User: How does a small binder grip a surface where exposed hydrophobic and aromatic side chains lie beside charged ones and bare backbone? The target is a YubB ferredoxin-like domain-containing protein from Megamonas, possibly just one domain of it, and the minibinder has 74 residues.

Target: MPNWCCGILKIRGIKQDVINFLTNGLIAVDYIGNDVKESRFYVDEYGDINYIPSKNLSHFWIEGTRRGFVYPDNYICNYYNEEKDEVIVCLDAKFAWTIYTEQLLKISKKYNIDLKIYAFERGMEFNLDIEVSKGKVIKSEVVKFDNYMWDCIDPLSGG

Starting binder: GFTLIRVIRGELNYSFYFENEKGRIFVAVASRGMSLQSIYMYLLDFIDELADEYEEDVDDAVYRAISKAVRDLQ

In silico complex, binder last:
């Protein structure tokens, strides 16, 4: 089992661009990584972003990442700003061992979206603070602690 | 990157052969008594550790090949 970097992946952009990422860049997979073709993200009749569940669904792989996964059944929310035609989607995410900022940057460029995550890696007691926007790295930091259990704001979140 | 080039089904073990870009061969051995999910996770960890050690990228194709190979064990 890897040490997991766990956090909320925040996805921001023009509504159609974010929808394009959710429907094309997130691949539904089972417990051994094979596609679950009946599951996908979609926009429902009310304009809300949702996903189709399946008994075979383990998670969605974030295509282009080294074992980056999202879990919409654990957490999903979205916010829409009509004035800017901008949406923010938040998904529960786990990345094995670490998060490679360059992989997120490539996704940001491909879909013209912003990606942000603050992740907890409890096993090695560090956090990651990463933001990519408009094809640029805004922040990519390893946050280290003298005493993780005392100094980290949520030391049991990762794992 | 890495390519899964061979899977051998022994009496007690499965052996998974991977080749990197320089032609070097790596073998992961899993017990036939392991669950498919455990074998899958082990092989992903095996590739991740090799990629870090040899400073190579991991292509999505090798993960997909592992998933298919593990499915085919049943």
């Amino acid at each position: 089992m890897p040490n997991w970097c766990c956090g909320i992946l925040k996805i921001r952009g023009i509504k159609q661009d974010v929808i394009n990422f959710l429907t094309n860049g997130l691949i539904a997979v089972d417990y051994i990584g094979n596609d679950v073709k009946e599951s996908r993200f979609y926009v429902d009749e009310y304009g809300d972003i949702n996903y189709i569940p399946s008994k075979n669904l383990s998670h969605f792989w974030i295509e282009g990442t080294r074992r980056g996964f999202v879990y919409p059944d654990n957490y999903i929310c979205n916010y829409y700003n009509e004035e800017k035609d901008e949406v923010i989607v938040c998904l529960d995410a786990k990345f094995a061992w670490t998060i490679y900022t360059e992989q997120l940057l490539k996704i940001s460029k491909k879909y013209n979206i912003d990606l942000k995550i603050y992740a907890f890696e409890r096993g090695m007691e560090f956090n990651l603070d990463i933001e990519v926007s408009k094809g640029k790295v805004i922040k990519s930091e390893v946050v280290k602690f003298d005493n993780y259990m005392w100094d980290c704001i949520d030391p049991l979140s990762g794992g | 990157g890495f390519t899964l080039i061979r899977v051998i089904r022994g009496e007690l073990n499965y052996s998974f052969y991977f080749e990197n870009e320089k032609g070097r061969i790596f073998v992961a051995v899993a017990s036939r008594g392991m669950s498919l999910q455990s074998i899958y996770m082990y092989l992903l960890d095996f590739i991740d550790e090799l990629a870090d050690e040899y400073e190579e990228d991991v292509d999505d194709a090798v993960y997909r090949a592992i998933s298919k190979a593990v499915r085919d064990l049943q």

Reply: It has to cover the greasy parts while giving polar groups partners, here using two helices. None of these binders has been made or tested, so every structure and binding effect is a prediction.

User: Is the binder with p.Leu36Phe, p.Leu44Gln and p.Arg71Asn predicted to bind better or worse than the start? Leu36 grazes target Ile32, Leu44 rests on target Arg67, and Arg71 on target Asn34.

Reply: Far worse, by prediction, with no reliable placement on the target. Glutamine may cover the hydrocarbon stem of Arg67 less well than leucine, but any of the swaps could be responsible.

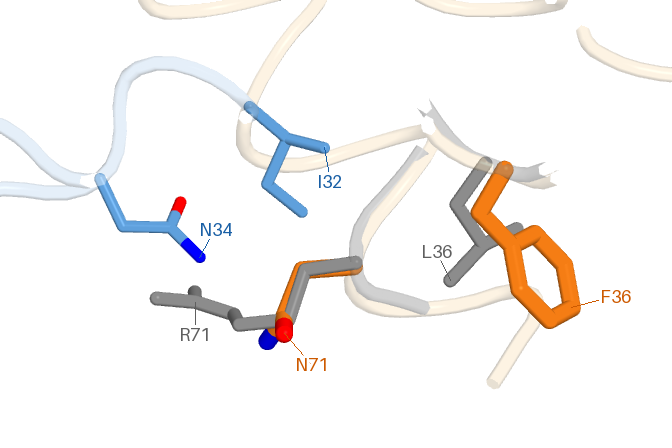
Binder swaps p.Arg71Asn and p.Leu36Phe beside target Ile32 and Asn34, with old side chains gray, new ones orange and target residues blue. The close-ups each come from a single predicted structure, whose polar contacts are dashed; the text follows the consensus of the predictions, so the two can differ.

User: Predict the consequence of p.Leu44Tyr, p.Asp60Tyr and p.Arg71Leu. Leu44 and Arg71 sit as before; Asp60, on the second helix, touches target Trp61, hydrogen-bonds to the Gly64 backbone and lies near Glu63.

Reply: Probably much weaker engagement. No dependable complex emerges, so the contacts cannot show which swap hurts.

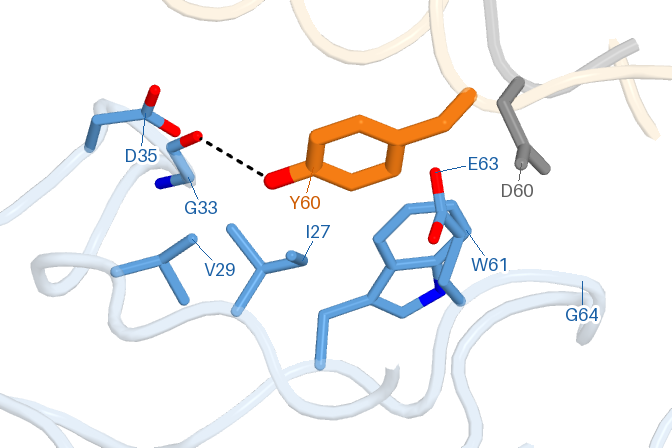
The p.Asp60Tyr swap among target Ile27, Trp61, Glu63 and Gly64.

User: How would you characterise the impact of p.Asp60Glu and p.Arg71Gln, at those same sites by target Trp61 and Asn34?

Reply: The predicted bound state is essentially unaltered. Glu60 keeps Trp61 and the like-charge neighbour Glu63, but loses the Gly64 bond. Gln71 touches target Ile32 and hydrogen-bonds to Asn34, while binder Ser67 loses its bond there. Gains and losses may cancel, and the start remains the running best.

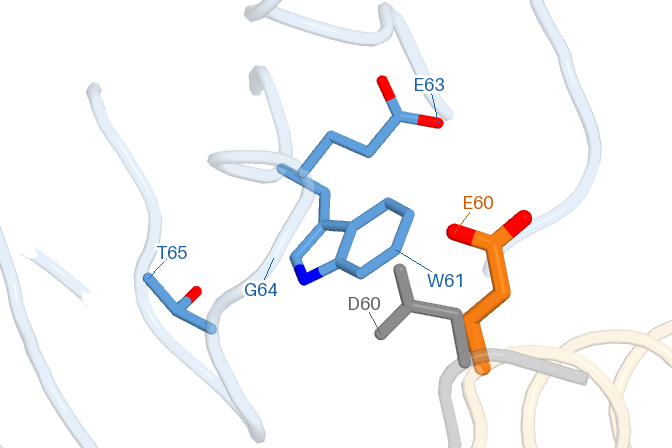
The p.Asp60Glu swap near target Trp61, Glu63 and Gly64.

User: Is the design with p.Leu36Glu, p.Asp45Glu and p.Ala51Phe expected to bind better or worse? Leu36 and Ala51 skim target Ile32 and Arg66, respectively. Asp45 salt-bridges to target Arg67 and hydrogen-bonds to the Met1 backbone.

Reply: Much worse in the model, with no trustworthy binding mode. Glu45 keeps the charge, so its longer reach or the other swaps may be at fault.

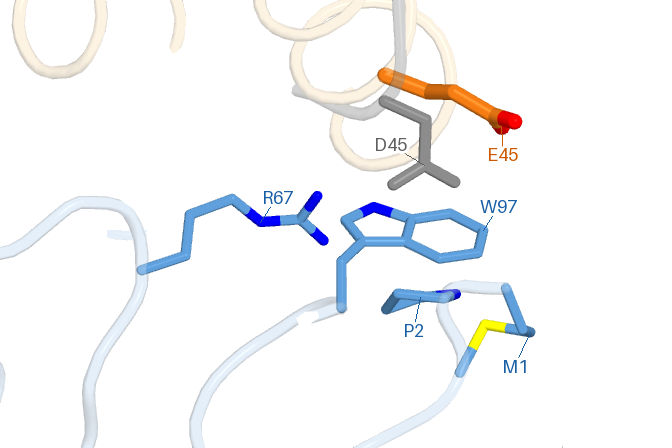
The p.Asp45Glu swap with target Met1, Arg67 and Trp97.

User: What follows from p.Tyr40His and p.Asp48Leu? Tyr40 covers target Tyr31, Ile32 and Gly33. Asp48 salt-bridges to target Arg66 and Arg67 and hydrogen-bonds to Trp97.

Reply: Probably far weaker engagement, without a credible docked structure. Leucine cannot pair with arginine's charge, and histidine offers less hydrophobic cover; either could matter.

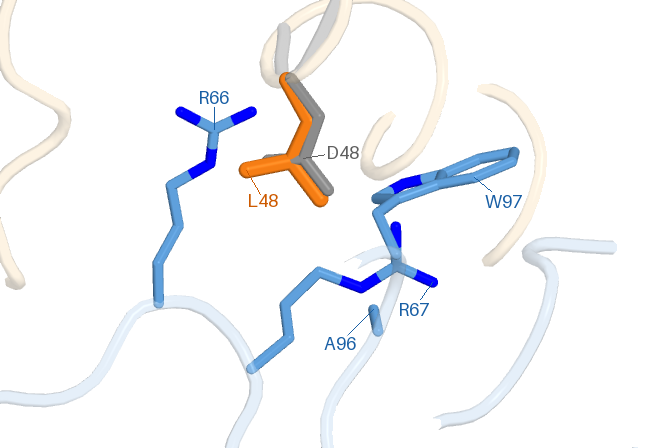
The p.Asp48Leu swap, overlaid on the earlier design's pose, by target Arg66, Arg67 and Trp97.

User: How do p.Arg6Lys, p.Asn13Ser and p.Met41Glu affect the bound state? The first two are strand positions without lasting target contact; Met41 brushes target Met1, Trp4 and Arg67.

Reply: It is predicted to be stabilised, and this design becomes the running best. Lys6 and Ser13 still make no lasting contact, and Glu41 only brushes Arg67. An acid near that arginine may help, but the contacts don't explain the gain.

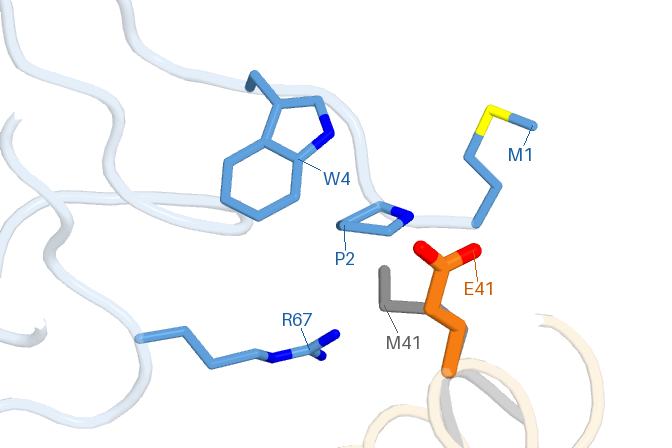
The p.Met41Glu swap near target Met1, Trp4 and Arg67.

User: Is the design pairing p.Tyr40Leu with p.Ser67Ile predicted to bind better or worse than the running best? Tyr40 lies across target Tyr31 to Gly33, and binder Ser67 hydrogen-bonds to the backbone of Ile32 and Gly33.

Reply: Far worse, the prediction says, and its position is uncertain. Isoleucine puts bulk where a small hydroxyl meets backbone, and leucine lacks tyrosine's broad face. Both are plausible costs.

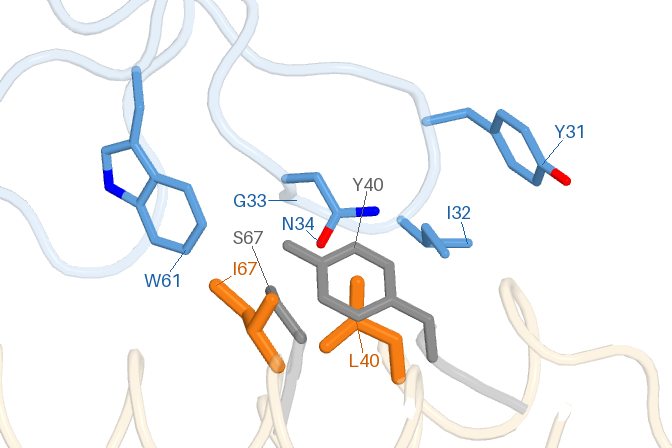
The p.Ser67Ile and p.Tyr40Leu swaps along target Tyr31 to Asn34.

User: Predict the effect of p.Tyr40Ile, p.Glu41Asp and p.Lys68Arg. Tyr40 covers that same stretch, while Glu41 and Lys68 lightly touch target Arg67 and Asn34, respectively.

Reply: Probably much weaker engagement, with no settled pose. Two swaps conserve charge at marginal contacts, so suspicion falls on losing the ring, though that is inference.

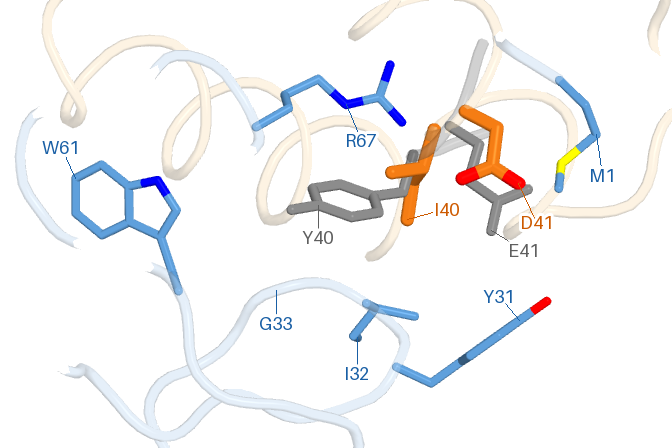
The p.Tyr40Ile and p.Glu41Asp swaps with target Tyr31, Ile32, Gly33 and Arg67.

User: What do p.Leu36Glu, p.Asp45Lys and p.Ser67Glu do to the bound state? Leu36 grazes target Ile32, Asp45 pairs with target Arg67, and binder Ser67 bonds to the target backbone.

Reply: It is predicted to be greatly destabilised, leaving no convincing arrangement. Lys45 would face a like charge, and Glu67 may be too large for the serine's niche.

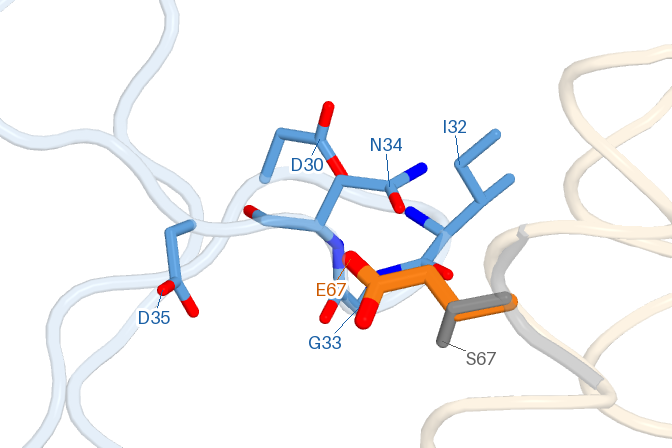
The p.Ser67Glu swap, overlaid on the earlier design's pose, beside target Ile32, Gly33 and Asn34.

User: Is predicted binding better or worse with p.Tyr40Phe, p.Glu41Lys and p.Asp45Phe? Tyr40 sits over target Tyr31 to Gly33; Glu41 skims target Arg67, and Asp45 salt-bridges to it.

Reply: Predicted binding is far worse, with no reliable fit. The ring at 40 survives, but both acids go and a positive charge arrives near Arg67. That could suffice, so the tyrosine hydroxyl's value stays unknown.

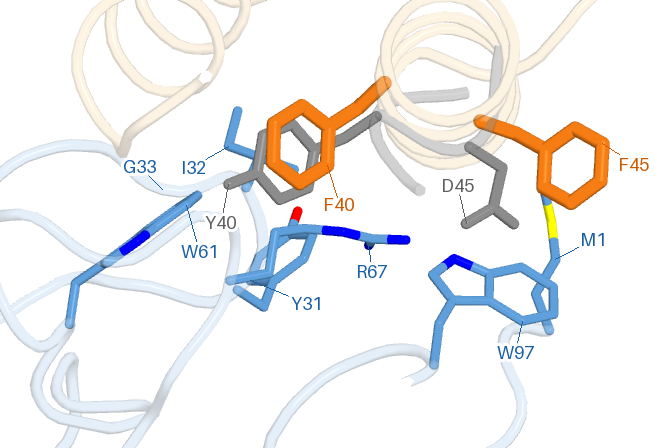
The p.Tyr40Phe and p.Asp45Phe swaps with target Tyr31, Ile32, Arg67 and Trp97.

User: Predict the consequence of p.Leu44Glu and p.Asp52Tyr. Leu44 now lies against target Trp61 and Arg67, and Asp52 salt-bridges to target Arg66.

Reply: Probably weaker engagement. Glu44 gains a salt bridge to Arg67 but leaves Trp61, and Tyr52 finds no steady partner. Binder Asp48 picks up target Trp97, while binder Val70 loses Ile32. The new charge pair apparently does not repay the lost packing and Arg66 bridge.

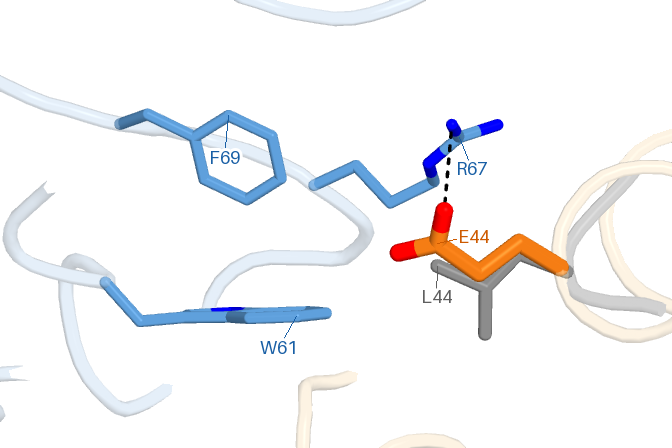
The p.Leu44Glu swap by target Trp61, Arg67 and Phe69.

User: How would you characterise p.Leu44Phe, p.Asp48Leu and p.Arg71Glu? Leu44 touches target Trp61 and Arg67, Asp48 bridges Arg66 and Arg67, and Arg71 rests on target Asn34.

Reply: The modelled bound state is strongly destabilised and has no clear geometry. Both designs with Leu48 fare this way, suggesting that the arginines need that acid, though neither isolates it.

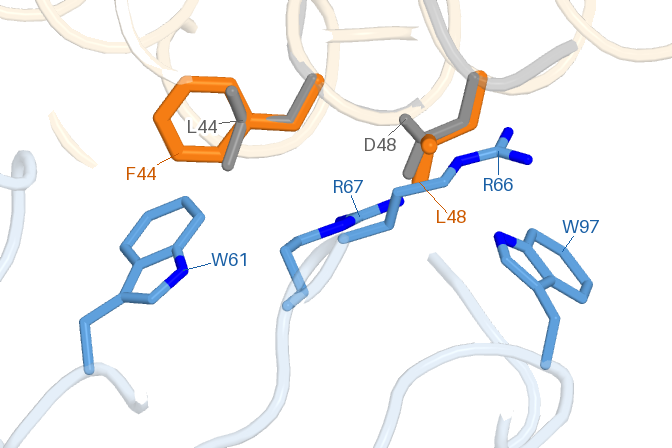
The p.Asp48Leu and p.Leu44Phe swaps, overlaid on the earlier design's pose, with target Trp61, Arg66, Arg67 and Trp97.

User: Is the design with p.Asp60Met and p.Arg71Lys expected to bind better or worse? In the running best, Asp60 merely sits near target Glu63, and Arg71 leans on target Asn34.

Reply: Better, by prediction, making this the running best. Met60 settles against target Trp61, while Lys71 only grazes Ile32 and Asn34. Trading charge repulsion for hydrophobic contact is a likely reason, and fits the lack of gain with Glu60, but the swaps are not separated.

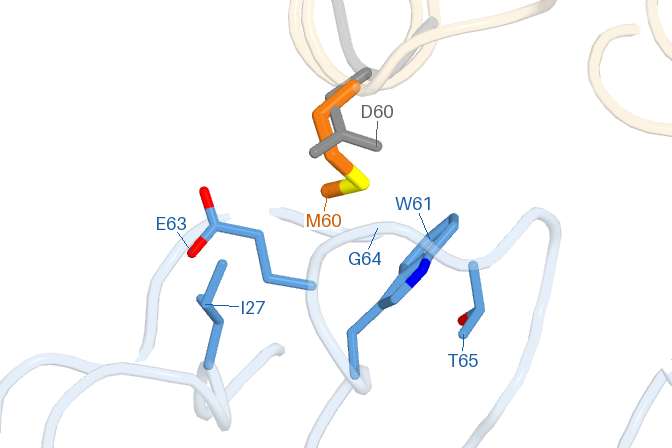
The p.Asp60Met swap among target Ile27, Trp61 and Glu63.

User: What is the consequence of p.Gln37Leu, p.Glu41Asp and p.Met60Tyr? Gln37 contacts target Tyr31, Glu41 now brushes target Met1, and Met60 meets target Trp61.

Reply: Probably stronger engagement, and the running best takes all three swaps. Leu37 keeps Tyr31, Asp41 touches target Pro2 and salt-bridges to Arg67, and Tyr60 spans Ile27 and Trp61. Wider hydrophobic cover and added charge pairing may both contribute. Tyr60 and Asp41 each appear in an earlier losing design, so their companions or background presumably matter there.

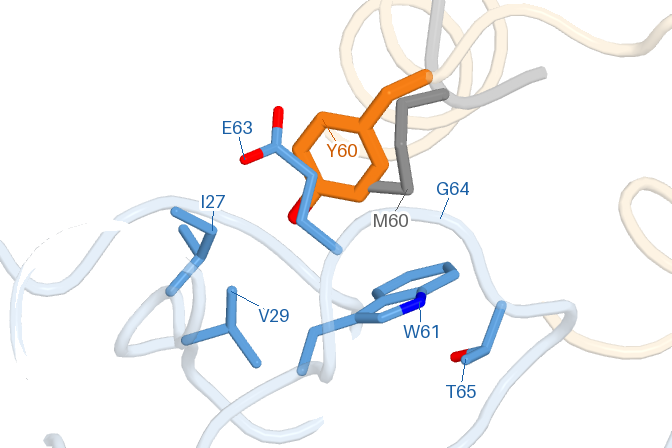
The p.Met60Tyr swap with target Ile27, Val29 and Trp61.

User: How does the bound state respond to p.Asp41Tyr, p.Asp45Thr and p.Tyr63Leu? Both aspartates pair with target Arg67, Asp45 also bonds to target Trp97, and Tyr63 lies on target Trp61.

Reply: It is predicted to be greatly destabilised. Tyr41 touches target Met1, Thr45 has no lasting contact, and Leu63 meets Trp61 and Arg66. Binder Asp52 also loses its Arg66 bridge. Stripping charge partners from the arginines is the likely cost.

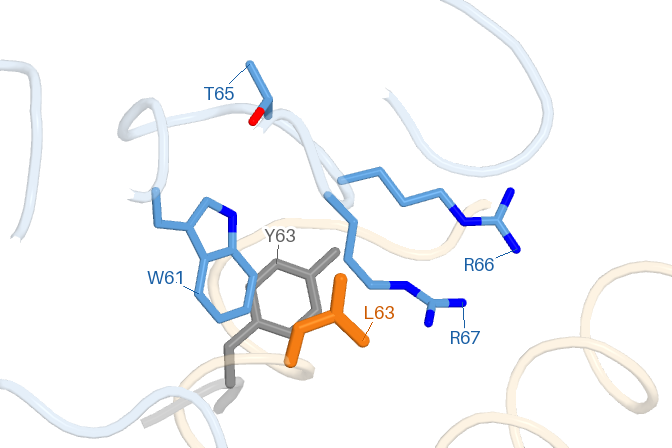
The p.Tyr63Leu swap near target Trp61, Arg66 and Arg67.

User: Is the design with p.Asp52Glu, p.Tyr60Phe and p.Arg64Ala predicted to bind better or worse? Asp52 pairs with target Arg66, Tyr60 covers target Ile27 and Trp61, and Arg64 pairs with target Asp35.

Reply: Worse, as modelled. Phe60 preserves the ring's contacts, but neither Glu52 nor Ala64 holds on to the target. The lost salt bridges probably explain it; even an acid need not substitute for another.

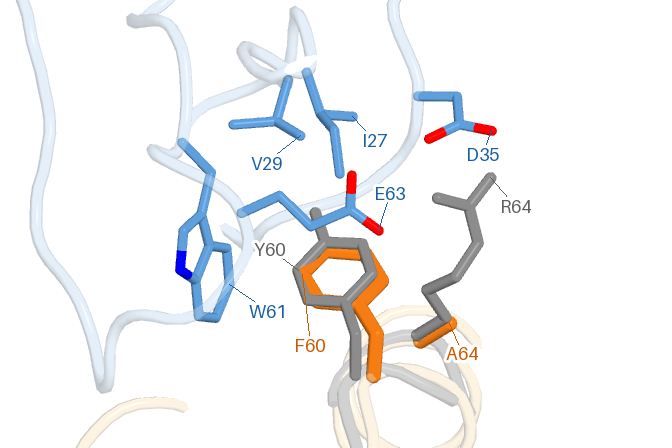
The p.Tyr60Phe and p.Arg64Ala swaps with target Ile27, Asp35 and Trp61.

User: Predict the effect of p.Leu37Ala, p.Asp45Thr and p.Gln74Lys. Leu37 touches target Tyr31, Gln74 skims it, and Asp45 engages target Arg67 and Trp97.

Reply: Probably weaker engagement. Ala37 still reaches Tyr31, but Lys74 drifts free. Thr45 hydrogen-bonds to Arg67 and loses Trp97, and binder Asp48 loses its Arg66 bridge. A neutral hydroxyl seems a poor stand-in for the carboxylate.

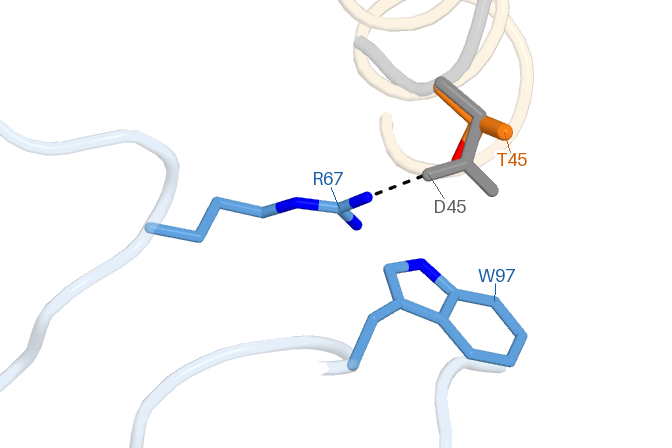
The p.Asp45Thr swap beside target Arg67 and Trp97.

User: How would you characterise p.Asp45Asn, p.Tyr60Leu and p.Lys68Arg? Asp45 engages target Arg67 and Trp97, Tyr60 covers Ile27 and Trp61, and Lys68 makes a backbone hydrogen bond with target Asn34.

Reply: The predicted bound state is destabilised. Asn45 hydrogen-bonds to both partners but cannot form a salt bridge. Leu60 touches target Glu63 instead of the hydrophobic pair, and Arg68 only grazes Asn34. Lost charge and lost cover may both count.

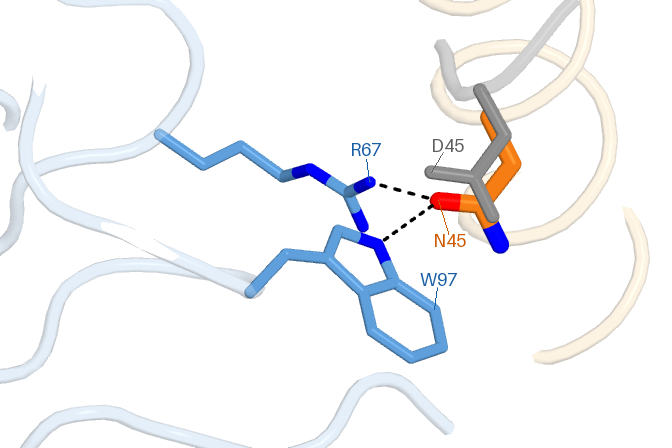
The p.Asp45Asn swap beside target Arg67 and Trp97.

User: Which design is best overall, and what does this target want?

Reply: The one carrying p.Arg6Lys, p.Asn13Ser, p.Gln37Leu, p.Met41Asp, p.Asp60Tyr and p.Arg71Lys. It is predicted to bind far better than the start, with a confidently modelled interface.

Final binder: GFTLIKVIRGELSYSFYFENEKGRIFVAVASRGMSLLSIYDYLLDFIDELADEYEEDVDYAVYRAISKAVKDLQ

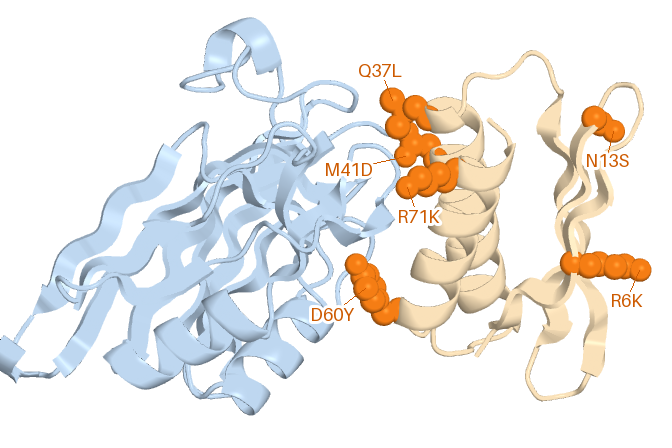
The whole final complex, with the target pale blue, the binder pale orange and side chains that differ from the start as orange spheres.

The predictions favor aspartates at binder positions 41, 45, 48 and 52, along the first helix, facing target Arg66 and Arg67. They also favor hydrophobic cover: Leu44, Tyr63 and a ring at 60 around target Trp61 and Ile27, with Leu37, Tyr40 and Val70 over target Tyr31 to Gly33. On the second helix, small Ser67 bonds to the target backbone and Arg64 pairs with target Asp35.

They disfavor neutralising or reversing the acidic row, keeping an acid at 60 near target Glu63, enlarging Ser67, or replacing Tyr40 or Leu44. Because every design combines swaps, these are patterns across designs, and no single residue's contribution is established.